# Designing a minibinder against a YdhR family protein

Target, a YdhR family protein from Gammaproteobacteria: MMELHSEWVEIMHIQVVTFSSDISRDDYEAMVLEGAPVWAAVPSLIIKHFVYNFEEHKFGGIYLWEDEESMQEYCKSDLFKSVIEHPAFSDHKSQIFEVHELGRIMQENK

Starting binder, 63 residues: QETRLEKESKLLAGLMMFRYYTRRPGSTEEEKAAARAEAEEALRNAYPELDAEEVIRELAKRQ

Predicted complex (target, then binder):
């Protein structure tokens, strides 16, 4: 019975997307303000951190997903394409990690 | 047939492109006009009750 429980439990996924840009701080902040409500409506997206490093000209998103399928549907979406294909952005990279439940629980108990 | 999220995503993309071309010093008038037209189309699709040309015109005044 333990195997059935663990087999159908959704495994959360972290997606790390980074890219390079010479975007100004004002234009970046406008994009974040306009975009955040749109990402807030994405199904099964628990949280997205818009991340930036203006000194290194690097930007991105760190996403926590309820399940892999929802993340994969996002990767096919026009929303994701709008970032990947934007002419101000280049050198896109994506990394995917599964989230171990025990690590998260231990942090919450601090 | 498009979902609300798909319409909002396309509108966001259009607004991002509109800002990019209108604020960039090297943009041609053709590039600006194409970006404007795309943003207006996305806005009509997401909010057909609004006057897309008027909304985009008002956004352009914030430059």
């Amino acid at each position: 019975m333990m195997e059935l429980h663990s087999e159908w439990v959704e495994i959360m996924h972290i997606q790390v997307v980074t890219f390079s840009s010479d975007i100004s701080r004002d234009d970046y902040e406008a994009m974040v303000l306009e975009g955040a409500p749109v990402w807030a409506a994405v199904p099964s997206l628990i949280i997205k951190h818009f991340v930036y490093n203006f000194e290194e000209h690097k930007f991105g998103g760190i996403y926590l997903w309820e399940d892999e399928e929802s993340m994969q549907e996002y990767c096919k979406s026009d929303l994701f394409k709008s970032v990947i294909e934007h002419p101000a952005f280049s050198d896109h990279k994506s990394q995917i990690f599964e989230v171990h439940e025990l690590g998260r629980i231990m942090q919450e108990n601090k | 047939q498009e979902t609300r999220l798909e319409k909002e995503s396309k509108l966001l993309a259009g607004l991002m492109m509109f800002r990019y071309y209108t604020r960039r010093p090297g943009s041609t008038e053709e590039e600006k006009a194409a970006a404007r037209a795309e943003a207006e189309e996305a806005l009509r699709n997401a909010y057909p009750e609004l006057d897309a040309e008027e909304v985009i015109r008002e956004l352009a005044k914030r430059q």

The site on the target is mostly helical. One stretch carries acidic D27 and E34 among A30, M31, G35, V38, W39 and A41, leading into a loop at V42. Another carries D78, L79 and S82, followed by a loop with H86, P87 and A88.

The binder meets this surface with helix 1. Its L5 rests on target A41 and V42, L12 on target E34, G35, V38 and W39, and M16 on target M31 and H86. Binder Y20 covers the target's H86 loop, while R19 and R23 form salt bridges with target E34 and D27, respectively.

Nothing here is measured: structures and outcomes alike are computed. All replacements are in the binder.

## Round 1

What does S9A+L15Y+Y21F do to the starting design?

Prediction: It ranks far lower. Beforehand, S9 sits against target L79, while L15 and Y21 only graze target E34 and P87. The variant cannot be placed reliably on the target, so contacts cannot tell us whether the lost hydroxyls or the larger ring at 15 matter.

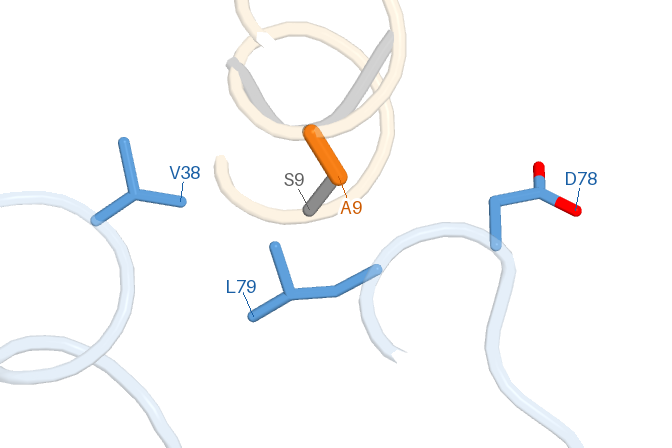
S9A overlaid on the earlier pose near target V38, D78 and L79, with the old side chain gray, the new one orange and target residues blue. Dashes in these pictures mark polar contacts in a single prediction; only those that persist from model to model count as bonds in the text.

## Round 2

How does E8D+A13G+K61A compare with the start?

Prediction: It is a better predicted binder and becomes the best design so far. The shorter D8 settles against target V38, which E8 only brushed. Position 13 keeps its faint contact with target S82, and position 61, in helix 3, has no lasting contact either way. A closer fit at 8 may help, but no replacement is tested alone.

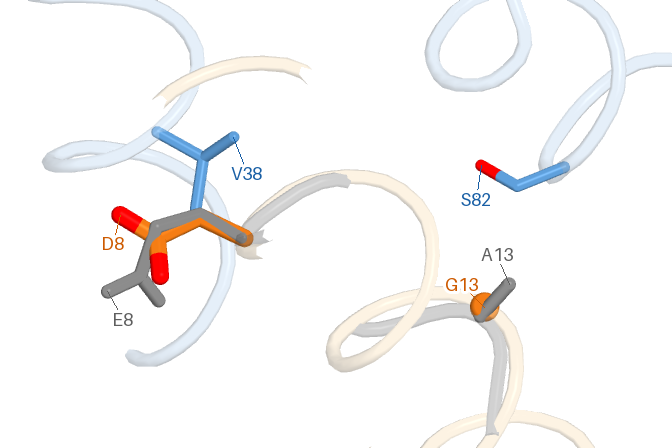
E8D and A13G with target V38 and S82.

## Round 3

What follows from adding R4Q+M17R+L50D+L59K?

Prediction: The design ranks higher, and all four replacements carry forward. K59 gives helix 3 a salt bridge to target E34, which leucine could not form. R17 only skims target H86 and P87, whereas M17 rested on that proline. Binder Y21 now leans on target P87, and L12 loses target V38. Positions 4 and 50 stay out of the interface. The new charge pair is a plausible contributor.

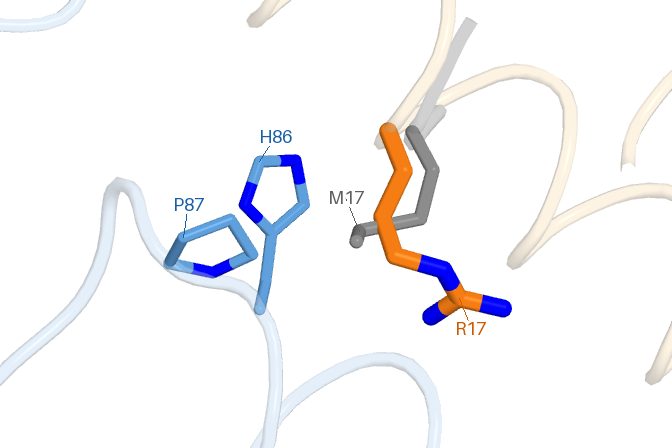
M17R beside target H86 and P87.

## Round 4

How does D8F+K10N+L15Y fare against the best design so far?

Prediction: It underperforms badly in silico, with no dependable binding pose. D8 had contacted target V38, K10 had paired with target D78, and L15 had grazed target E34. Asparagine cannot keep that salt bridge, and two new rings may crowd helix 1, though neither explanation is isolated.

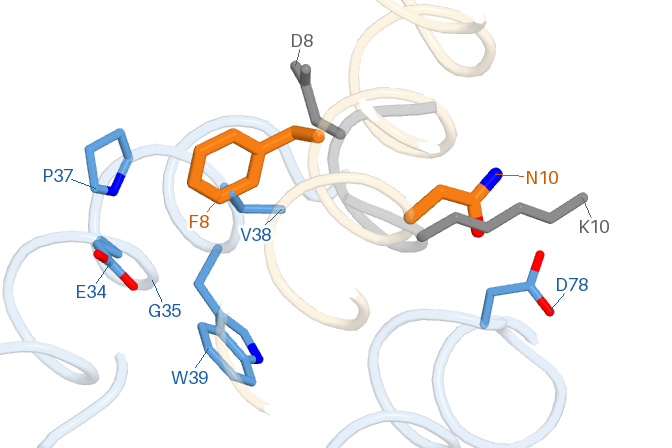
D8F and K10N overlaid on the earlier pose near target V38, W39 and D78.

## Round 5

Where does D8E+R17N+A37S+K59L rank?

Prediction: Far lower than the round 3 design, and its placement is uncertain. Leucine at 59 removes the charge that paired with target E34, which may be part of the cost. The other replacements alter D8's contact with target V38, R17's light touch on the target loop, and a helix 2 position outside the interface.

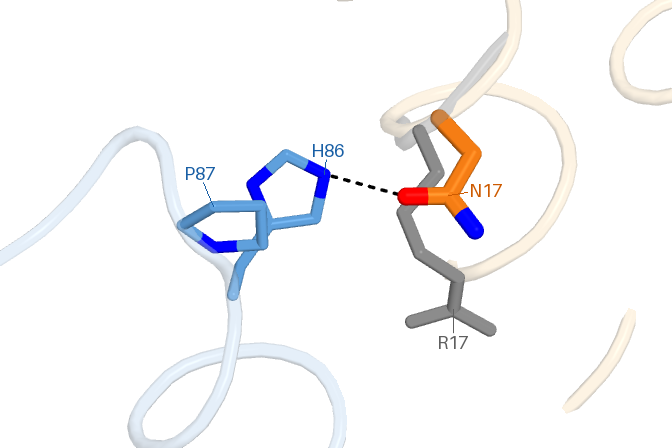
R17N beside target H86 and P87.

## Round 6

What is the effect of R17W+R19K+Y21V?

Prediction: The variant is much less likely to bind, by the model, and no trustworthy complex emerges. R19 had lain along target D27 and A30 while pairing with target E34, and Y21 had rested on target P87. Lysine keeps the charge with less reach, valine is small and less suited to a helix, and tryptophan adds bulk at a marginal contact. Any of these could contribute.

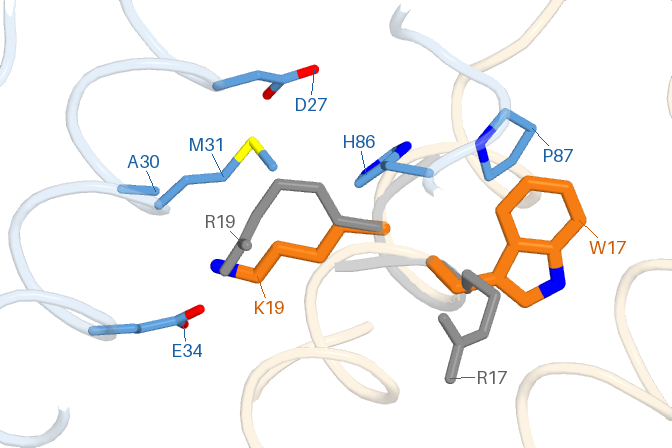
R19K and R17W overlaid on the earlier pose near target D27, A30, E34, H86 and P87.

## Round 7

What about R17D+R19H+Y21F at the same positions?

Prediction: This set is far inferior by the score, and its pose is unresolved. Histidine is short and mostly neutral, so it is unlikely to keep R19's bridge to target E34. D17 reverses a charge beside the target loop, and F21 drops a hydroxyl near target P87. Rounds 6 and 7 cannot separate the three positions.

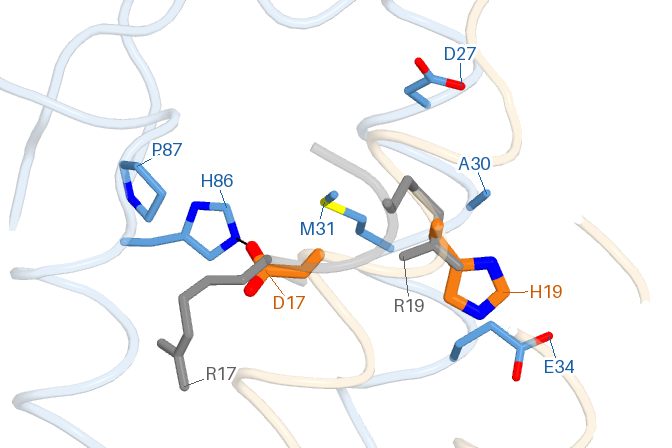
R19H and R17D with target D27, A30, E34, H86 and P87.

## Round 8

How does the design respond to L5I+Y20Q+R23Q?

Prediction: It becomes a much poorer predicted binder, without a credible docked arrangement. Y20 had spread its ring over target H86, P87 and A88, a surface glutamine probably covers less well. Q23 gives up the charge that paired with target D27, and isoleucine reshapes the side chain facing target A41 and V42.

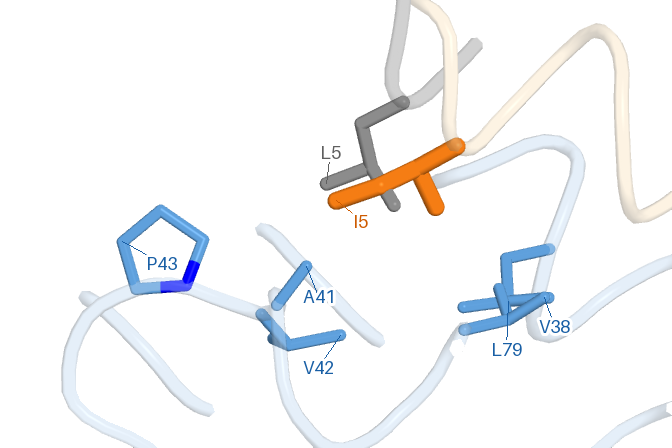
L5I with target V38, A41, V42, P43 and L79.

## Round 9

What comes of L15F+M16Q+Y20N?

Prediction: The variant ranks far lower, and the round 3 design stays. M16 had touched target M31 and H86, with a backbone hydrogen bond to the latter, and Y20 had covered the target loop. Small or flexible polar amides may suit these packing roles poorly, while F15 enlarges a marginal contact with target E34. With no reliable pose, this remains inference.

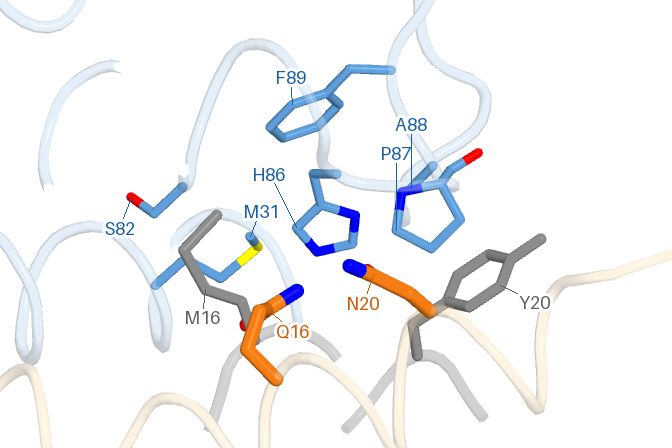
M16Q and Y20N overlaid on the earlier pose near target M31, H86, P87 and A88.

## Round 10

Where does L12F+R23T+A34R leave the design?

Prediction: It outperforms the round 3 design in silico and becomes the best design so far. F12 keeps leucine's contacts with target E34, G35 and W39 and adds target M31, L79 and S82, spanning both helical stretches.

The short T23 loses the salt bridge to target D27, but binder R19 switches to that acid from target E34. M16 trades packing against target H86 for target E34, and binder R34, in helix 2, makes no lasting contact. The ring's broader reach is the likeliest benefit, though it is not isolated.

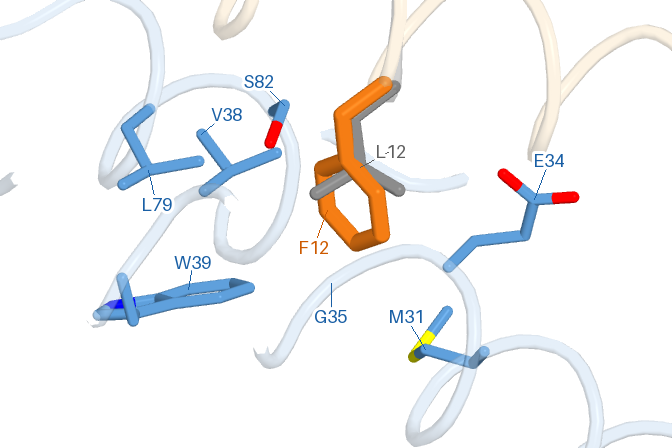
L12F among target M31, E34, G35, W39, L79 and S82.

## Round 11

How does L5M+Y20E+Y21G compare?

Prediction: Binding is much less likely, by the model, which finds no convincing pose. Both tyrosines had rested on the target loop around P87. Glutamate puts a charge in place of one ring, and glycine removes the other and may loosen the helix. M5 also changes the residue facing target A41 and V42, so the cause may be shared.

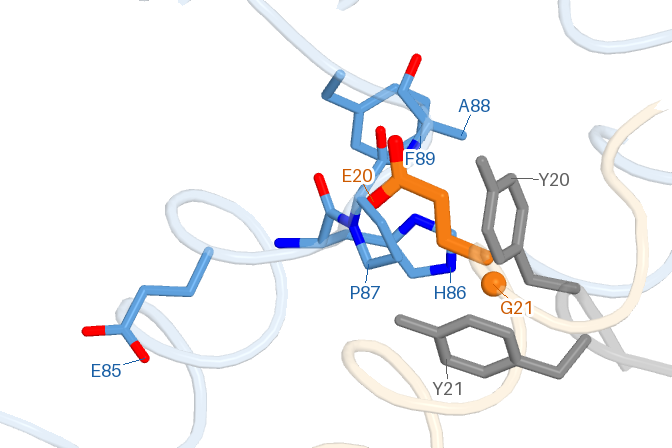
Y20E and Y21G overlaid on the earlier pose near target H86, P87 and A88.

## Round 12

What happens with F12W+M16L+Y20F?

Prediction: The result is far inferior by the score. W12 keeps phenylalanine's partners, adds target V83 and hydrogen bonds to the backbone of target M31. L16 retains target M31 and exchanges packing on target E34 for H86 and F89. F20 covers the same loop residues as tyrosine, and R19 returns from target D27 to E34. These contacts do not explain so large a drop.

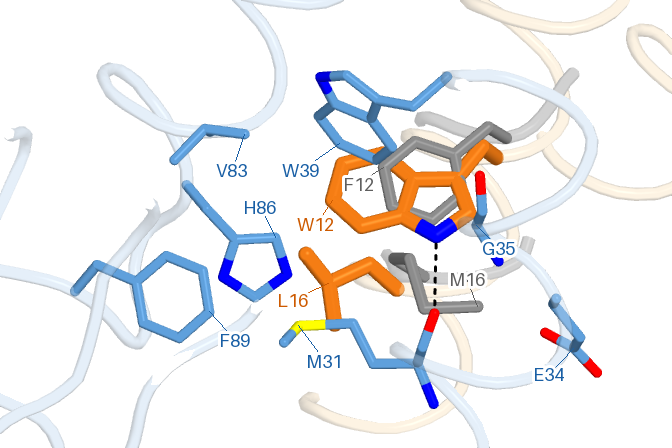
F12W and M16L with target M31, W39, V83, H86 and F89.

## Round 13

How does L5F+K10H+M16F+R17F perform?

Prediction: It underperforms heavily in silico. F5 adds target V38 and L79, F16 reaches target I23 and F89, and F17 lies against target H86 and P87. H10 has a hydrogen bond to target D78 in place of the salt bridge, while D8 loses target V38 and S9 loses target D78. The rings may shift the helix unfavorably, but the cause is unclear. Wider contact alone does not ensure a higher rank.

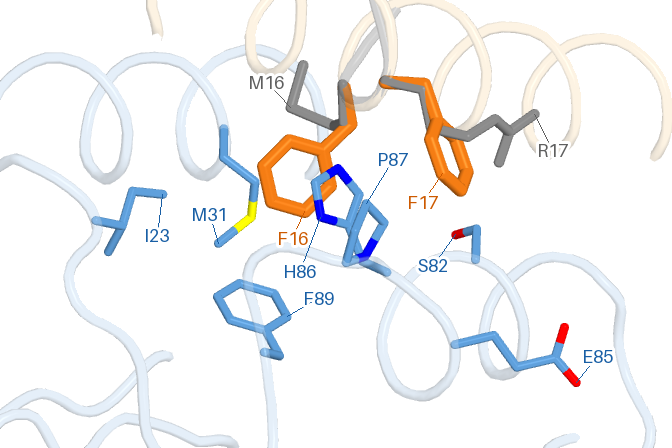
M16F and R17F with target I23, M31, H86, P87 and F89.

## Round 14

What does F12L+G13K+R34A do?

Prediction: It ranks lower than the round 10 design. Leucine at 12 gives up target M31, L79 and S82. K13 presses on target S82 and gains a salt bridge to target E85, but K10 loses its bridge to target D78. Binder position 34 remains outside the interface. The result fits a preference for phenylalanine at 12, although the other replacements complicate that reading.

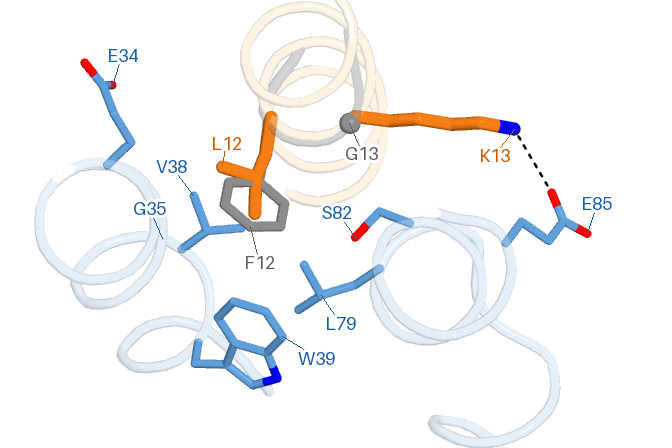
F12L and G13K with target W39, L79, S82 and E85.

## Round 15

What is the outcome of K10L+Y21F+K59F?

Prediction: This is a much poorer predicted binder. L10 still touches target D78 but cannot pair with its charge, and F59 loses target E34 altogether. F21 rests on target P87 as tyrosine did. The lost salt bridges are the simplest explanation, although a role for the tyrosine hydroxyl is not excluded.

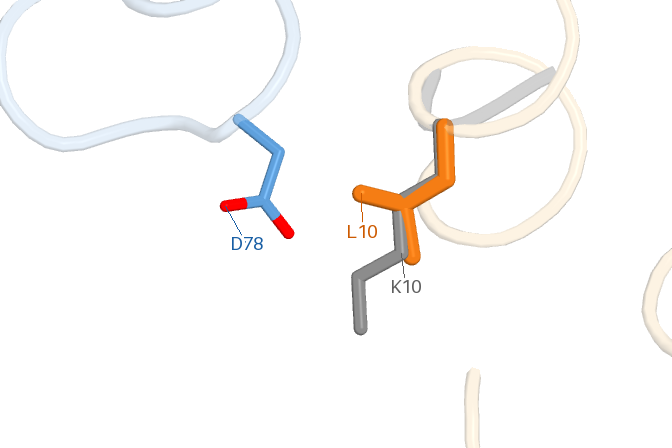
K10L beside target D78.

## Round 16

Where does D8E+F12L+D50L+K59L stand?

Prediction: Restoring these four starting residues ranks far lower than the best design so far. L12 gains target V38 but loses target M31, L79 and S82. L59 drops the bridge to target E34, and R19 moves to that acid from target D27. E8 still touches target V38, and loop position 50 stays clear of the target. The losses at 12 and 59 probably contribute.

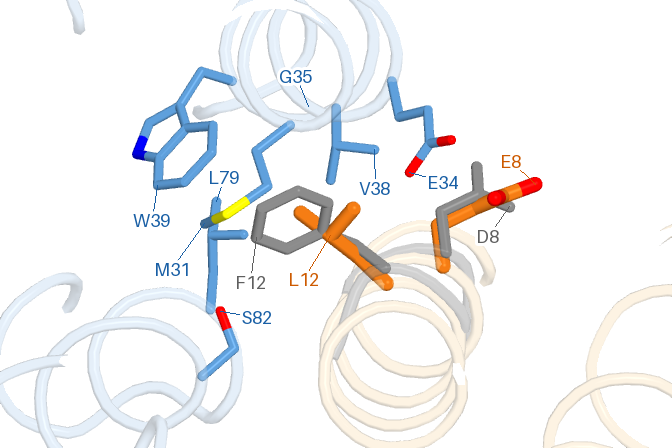
F12L and D8E with target M31, V38, W39, L79 and S82.

## The overall best design

The round 10 design ranks highest, far above the start, and its interface is predicted with confidence. It carries R4Q+E8D+L12F+A13G+M17R+R23T+A34R+L50D+L59K+K61A.

Final sequence: QETQLEKDSKLFGGLMRFRYYTTRPGSTEEEKARARAEAEEALRNAYPEDDAEEVIREKAARQ

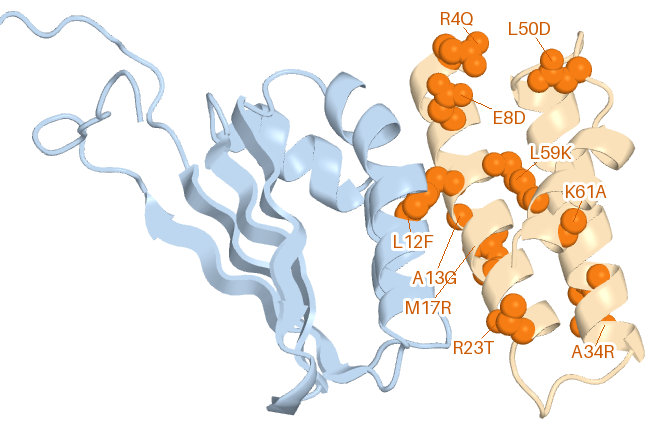
The final complex, with the target pale blue, the binder pale orange and side chains that differ from the start as orange spheres.

## What this target wants

The predictions favor a helix with a nonpolar face flanked by positive charges. Because replacements always came in groups, each preference is an inference.

At the center, they favor phenylalanine at binder position 12, reaching from target M31 and W39 to L79 and S82. Around it, they favor leucine at 5 against target A41 and V42, flexible methionine at 16 against target M31, and tyrosines at 20 and 21 over the target's P87 loop. The short D8 and S9 fill in beside target V38 and L79. At the edges, binder K10, R19 and K59 complement target D78, D27 and E34, respectively.

The predictions disfavor sets that remove those positive charges, put non-aromatic polar residues at 20, or place a ring at 15. They also argue against adding bulk for its own sake: variants with tryptophan at 12, or phenylalanines at 5, 16 and 17, reach new target residues yet rank far lower.